# Nanobody variants against an IS110-like transposase domain

The target is a transposase IS110-like N-terminal domain-containing protein from Gammaproteobacteria. The site comprises two helical segments and the loops that follow them.

Target sequence: MNKCKTLGIDLAKNSFYLFVLNQQGKPIGKKKLSRSQLLRYLAQQERCIVAMEACASAHYWGREISLLGHDVELLPPQHVKGYLRGQKNDYNDAQAIAEAK

Starting nanobody (VHH) sequence: QLQLVESGGGLVQAGGSMRLSCAASGSVRGYVMGWHRQAPGKQRELVAAIIGDLLVYDDSVKGRFTISRDNTKNTVYLQMNSLKVEDTAVYYCARKDLGGPNGWDYWGQGTQVTVSS

Computed backbone of the complex, before any changes:
């Protein structure tokens, strides 16, 4: 059971795709953000669980996001792969990341 | 209980500069400190935030506003240059520890900034 929102973030080359789950794990929104928009958005949010698929860039972003007060979870790719549904796209990837948490 | 007190607001002509100060009754080091603003009839919005070497700005103020801090004086600053009428708002200092409704736990009472054309 999550006491806060969970954000799944897909790290596309030029953009960040977010899929948002409420405290009960229900989808409540999605967003596409630039780098500057991501950090500003996260700075405004109350403490969230922020999940990303593990990779080199995810480790960099994980440190920055943790400084803004969030709980960062880096998920192994094989764990995320089991949650993919339908066609592969950036929002479906972000959804799989959020749900795998 | 942490107290935050803003000062330095007032009336300024468009194109001018102004520096806001936020005095904290406790540490600012190690916390996310931020300046928010609320224009009449609008929601409060984050203008700038600082923690460690990380600086975060709203796109509308980037290049014009600079957030900084003095950890020994427990003070956070907002230097505002090239001011526009759209910058008119009450400016609030805040500290983010963990979870308030907007993710910020402590708020000052605000200082009015009015930019005249």
């Amino acid at each position: 059971m999550n006491k806060c929102k969970t954000l799944g973030i897909d790290l596309a080359k030029n953009s960040f795709y977010l899929f948002v789950l409420n405290q009960q794990g229900k989808p409540i929104g999605k967003k596409k953000l630039s780098r500057s928009q991501l950090l500003r958005y996260l700075a405004q949010q109350e403490r969230c669980i922020v999940a990303m698929e593990a990779c080199a860039s995810a480790h960099y972003w994980g440190r920055e996001i943790s400084l803004l007060g969030h709980d960062v979870e880096l998920l192994p790719p094989q764990h995320v792969k089991g949650y993919l549904r339908g066609q592969k796209n950036d929002y479906n990837d972000a959804q799989a990341i959020a749900e795998a948490k | 209980q942490l107290q935050l007190v803003e000062s330095g607001g007032g009336l300024v002509q468009a194109g001018g500069s102004m520096r806001l100060s936020c005095a904290a009754s406790g540490s600012v080091r190690g916390y996310v400190m931020g300046w928010h603003r609320q224009a009449p009839g609008k929601q409060r919005e984050l203008v700038a935030a600082i923690i460690g070497d990380l600086l975060v700005y709203d796109d509308s103020v980037k290049g014009r506003f600079t957030i900084s801090r003095d950890n020994t004086k427990n003070t956070v600053y907002l230097q505002m240059n090239s001011l526009k009428v759209e910058d008119t708002a009450v400016y609030y200092c805040a500290r983010k520890d963990l979870g308030g409704p907007n993710g910020w736990d402590y708020w000052g009472q605000g200082t009015q900034v009015t930019v005249s054309s």

All structures and binding effects are model predictions, and experiments might show otherwise. Numbering runs sequentially along each chain.

Initially, binder V32, I51 and L54 cover a hydrophobic patch at target L67 and L68. Binder E45 and D58 form salt bridges with target R40, while binder K96 and W104 hydrogen-bond to the target backbone. Each step mutates the baseline, the best design so far.

## Step 1: I51L

Relative to the baseline, I51L is predicted to disfavor complex formation. In CDR2, I51 rests against target L67, whereas the variant has no reliable pose. Leucine is similarly hydrophobic, so side-chain shape may matter.

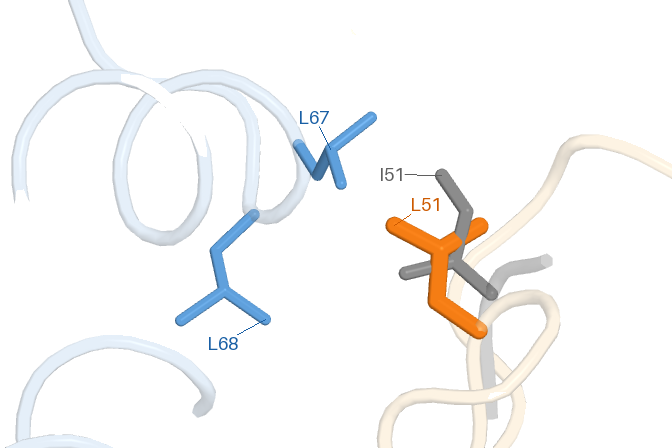
I51L near target L67 and L68, with the old side chain gray, the new one orange and target residues blue. Dashes in these pictures mark polar contacts in a single prediction; the text goes by what most predictions agree on, which may be fewer bonds.

## Step 2: V32I/N102R

The prediction for V32I/N102R is poorer binding. V32 in CDR1 contacts target L68, and N102 in CDR3 grazes target E46. The variant cannot be placed confidently, and the two effects cannot be separated.

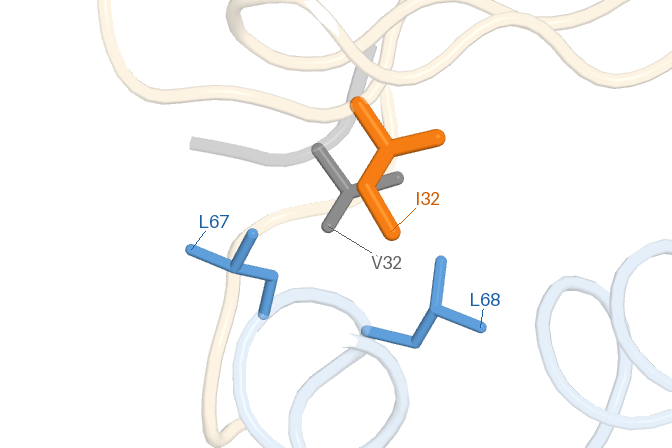
V32I beside target L67 and L68.

## Step 3: N102L/W104Q

According to the model, N102L/W104Q likely diminishes binding. N102 is peripheral, but its CDR3 neighbor W104 hydrogen-bonds to the backbone of target A43. Flexible glutamine may hold that bond less well than a rigid indole, though the variant's pose is uncertain.

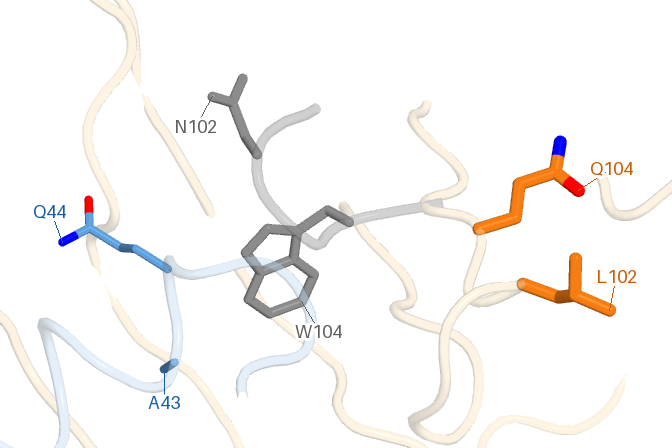
N102L/W104Q laid onto the baseline pose, with target A43 and Q44.

## Step 4: G103T

Against the baseline, G103T seems to disfavor the modelled complex. G103 in CDR3 lightly touches target Q44, Q45 and E46. No dependable pose emerges with threonine, which may crowd or constrain the loop in this background.

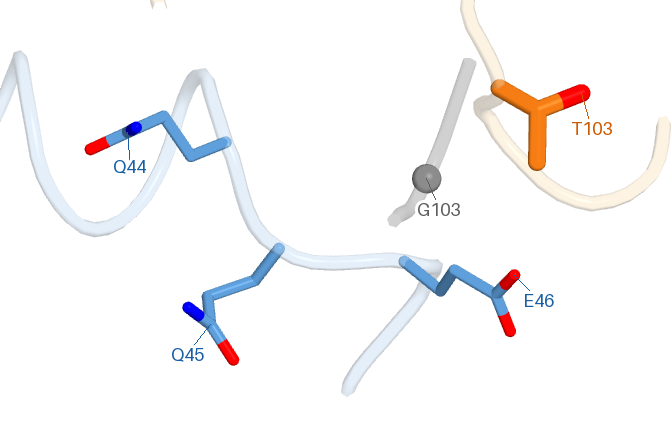
G103T with target Q44, Q45 and E46.

## Step 5: V32S

The computed result for V32S is poorer binding. A small polar side chain replaces the valine against target L68. The new contacts are unresolved, but lost hydrophobic packing is a plausible cause.

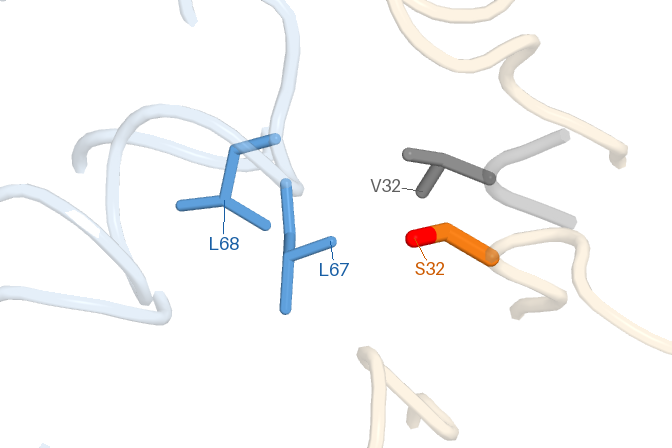
V32S near target L67 and L68.

## Step 6: L98I

The model indicates that L98I likely has no effect on binding. This CDR3 residue trades a glancing contact with target G69 for equally marginal ones with S66 and L67. The baseline keeps leucine.

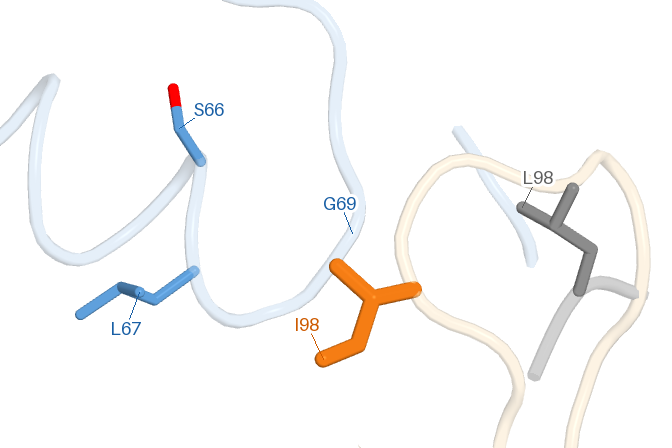
L98I with target S66, L67 and G69, the old binder laid onto the new pose.

## Step 7: K96W/L98Y

Compared with the baseline, K96W/L98Y is expected to disfavor complex formation. K96 in CDR3 hydrogen-bonds to the target backbone at L42, A43, Q45 and L68. Tryptophan cannot reproduce an ammonium group's network, which may explain the lack of a reliable pose, although L98Y could contribute.

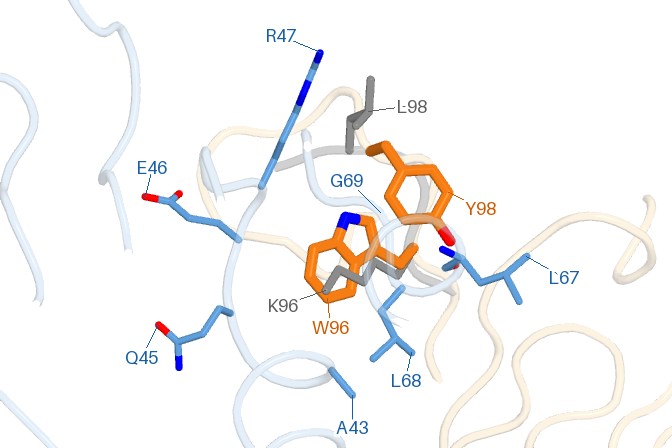
K96W/L98Y laid onto the baseline pose, with target residues including A43, Q45 and L68.

## Step 8: N102D

For N102D, the prediction is weaker binding. Aspartate adds a negative charge where asparagine brushes target E46. Repulsion is a reasonable inference, though the variant's placement is uncertain.

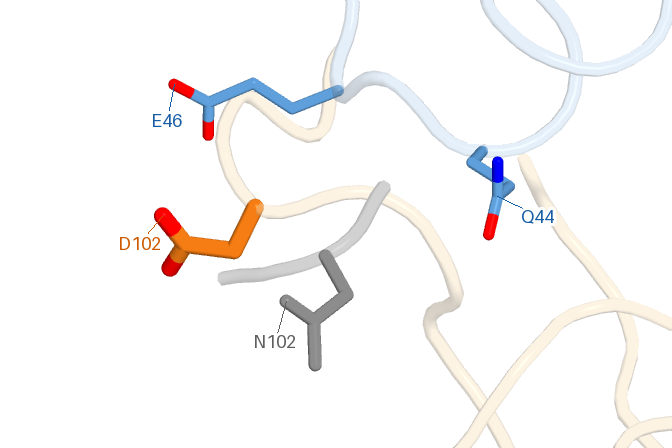
N102D overlaid on the baseline pose, near target Q44 and E46.

## Step 9: L54Y

By the model's account, L54Y likely diminishes binding. L54 in CDR2 lies against target L67 and L68. Tyrosine gives no trustworthy pose, perhaps because its larger, polar-tipped ring fits this patch poorly.

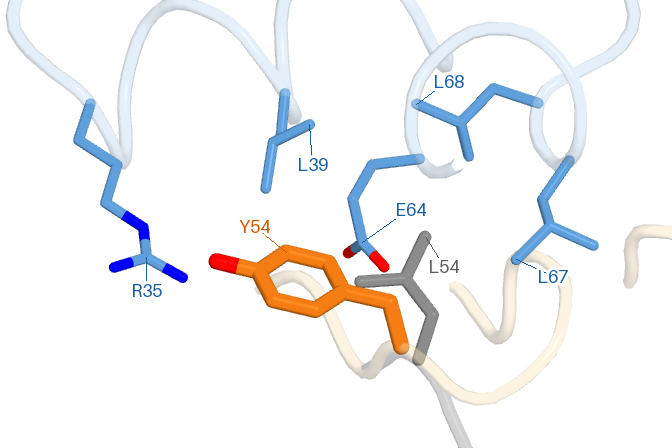
L54Y overlaid on the baseline pose, with target residues including E64, L67 and L68.

## Step 10: N102L

Relative to the baseline, N102L seems to leave predicted complex formation unaffected, and it is not retained. Leucine, like asparagine, only skims target E46. This tolerance points to W104Q as the likelier liability in step 3.

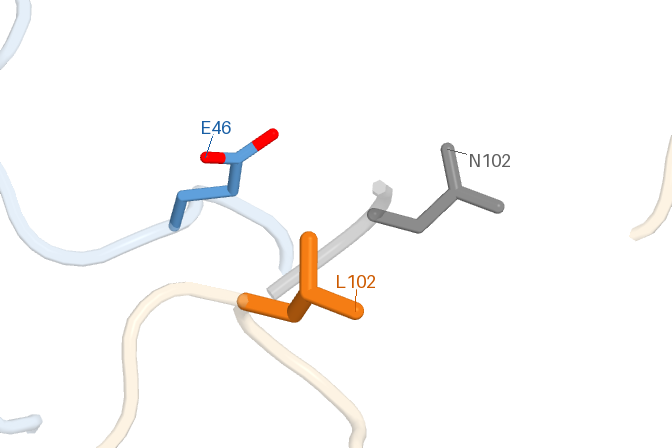
N102L beside target E46, the old binder laid onto the new pose.

## Step 11: V32I/G100V

The computed outcome of V32I/G100V is poorer binding. V32 meets target L68, G100 in CDR3 has no stable contact, and the variant's pose is unresolved. V32I also appears in step 2, casting suspicion on it, but replacing a flexible glycine could matter too.

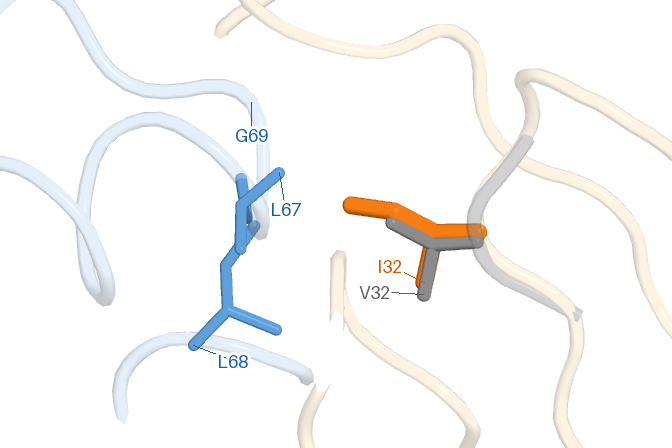
V32I laid onto the baseline pose, with target L67, L68 and G69.

## Step 12: V56E

The model suggests that V56E likely weakens binding. V56 in CDR2 packs against target L39 and R40, while the variant lacks a convincing pose. The cost of burying a carboxylate may outweigh any attraction to R40.

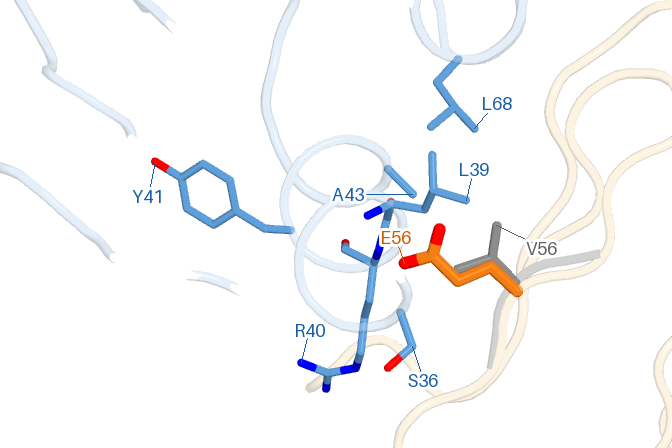
V56E laid onto the baseline pose, with target residues including L39, R40 and L68.

## Step 13: V56I

Against the baseline, V56I is predicted to favor complex formation. Isoleucine keeps the contacts with target L39 and R40 and also reaches L68. Bridging the helices with a larger hydrophobic group apparently outweighs the loss of hydrogen bonds from the binder L46 backbone to target Q44 and from binder K96 to the target L68 backbone. V56I joins the baseline.

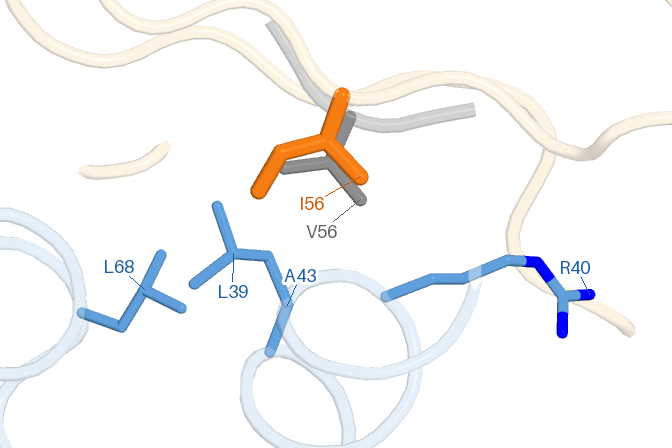
V56I among target L39, R40, A43 and L68.

## Step 14: P101E/G103T

The prediction for P101E/G103T is essentially unchanged binding. Both original CDR3 residues only graze the target. Now E101 makes a backbone-to-backbone hydrogen bond with target R47, and T103 packs against target E46. Binder N102 also contacts target R47 and bonds to the backbone of L68 and G69. However, E101 lies near the like-charged target E46, which may cancel these gains. The pair is not kept.

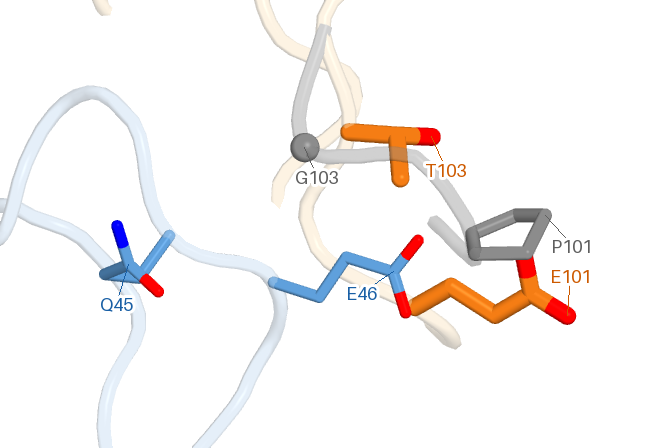
P101E/G103T near target Q45 and E46.

## Step 15: L98F/N102D

According to the model, L98F/N102D likely diminishes binding. F98 packs against target L67, L68 and G69, where leucine only brushes G69, and residue 102 stays marginally in touch with target E46. The added packing does not explain the decline, but N102D, unfavorable alone in step 8, may.

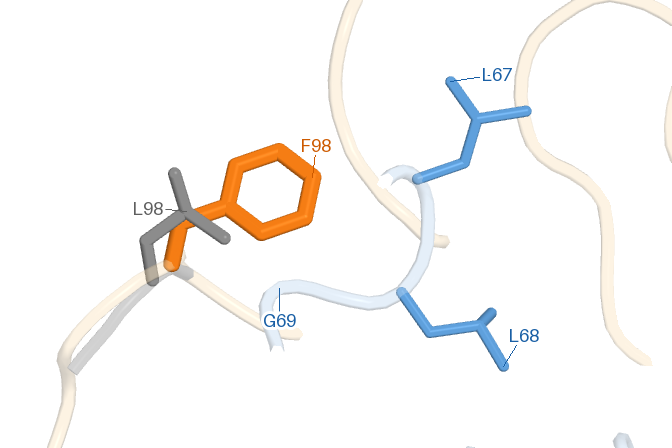
L98F with target L67, L68 and G69.

## Step 16: Y57D

Compared with the baseline, Y57D is predicted to strongly disfavor complex formation. Y57 in CDR2 scarcely contacts target R40, yet the variant has no reliable pose. Contacts do not explain so large a drop, and the ring may instead support the nanobody's own structure.

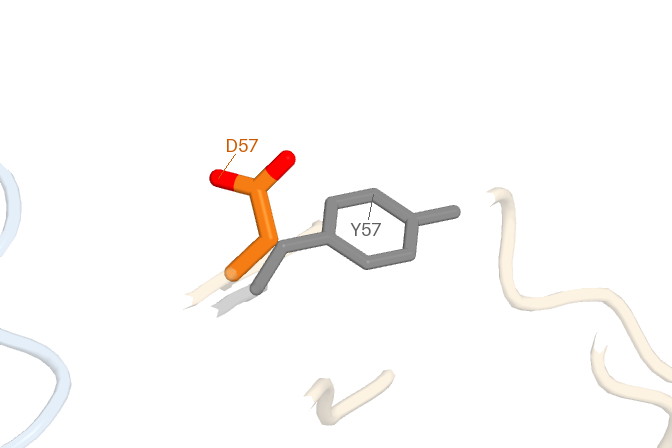
Y57D, with no target residue close enough to be drawn.

## Step 17: P101S/G103T

The computed result for P101S/G103T is improved binding. Marginal contacts give way to a backbone-to-backbone hydrogen bond between S101 and target R47, and to packing of T103 against target E46. Binder N102 again engages target R47, L68 and G69. Only residue 101 differs from step 14, suggesting that neutral serine allows these contacts without repelling E46. Both mutations enter the baseline.

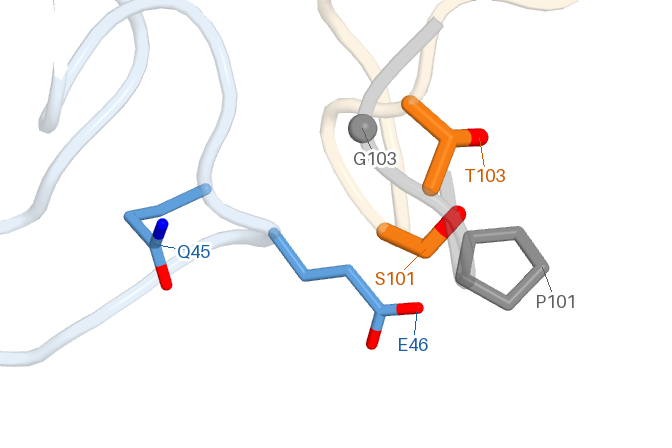
P101S/G103T near target Q45 and E46.

## Step 18: V32L/G99T

The model indicates that V32L/G99T likely enhances binding. L32 retains valine's contact with target L68 and extends to A43. In CDR3, T99 only grazes target R47, losing glycine's backbone hydrogen bond to it. Binder L54 shifts from target E64 back to L67, and binder L98 settles against target L68 and G69. Fuller hydrophobic packing may explain the gain, although neither mutation is isolated. Both are carried forward.

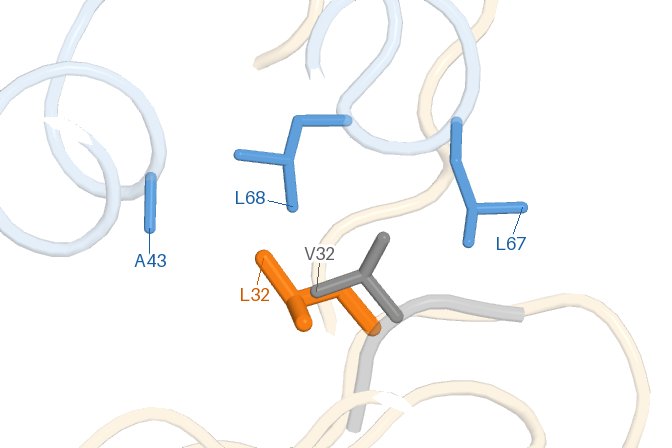
V32L with target A43, L67 and L68.

## V32L/V56I/G99T/P101S/G103T and the target's preferences

The best design carries V32L/V56I/G99T/P101S/G103T. It ranks far above the start in predicted binding, and its interface is modelled with moderate confidence.

Final sequence: QLQLVESGGGLVQAGGSMRLSCAASGSVRGYLMGWHRQAPGKQRELVAAIIGDLLIYDDSVKGRFTISRDNTKNTVYLQMNSLKVEDTAVYYCARKDLTGSNTWDYWGQGTQVTVSS

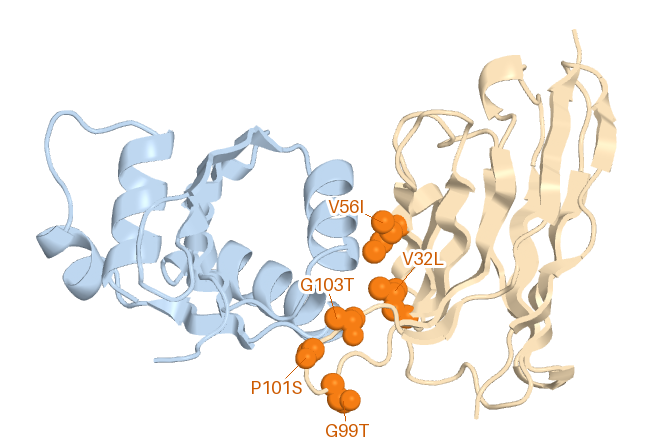
The final complex, with the target pale blue, the binder pale orange and side chains that differ from the start as orange spheres.

The predictions favor well-fitted aliphatic side chains over target L39, A43, L67 and L68, supplied by binder L32, I51, L54, I56 and L98. Shape appears to matter, since isoleucine outperforms leucine at 51 and valine at 56.

Polar contacts surround this patch. Binder E45 and D58 pair with target R40, and binder D59 bonds to target S36 and Q37, although these positions are never varied. Binder K96 and W104 donate hydrogen bonds to the target backbone. Along target E46 and R47, the predictions favor small, neutral residues at binder 101 to 103, with T103 part of a gain only alongside S101.

The predictions argue against serine at binder position 32, glutamate at 56, tyrosine at 54, acidic residues at 101 or 102 and, above all, aspartate in place of Y57. Replacing K96 or W104 also looks costly, though that evidence comes from paired mutations.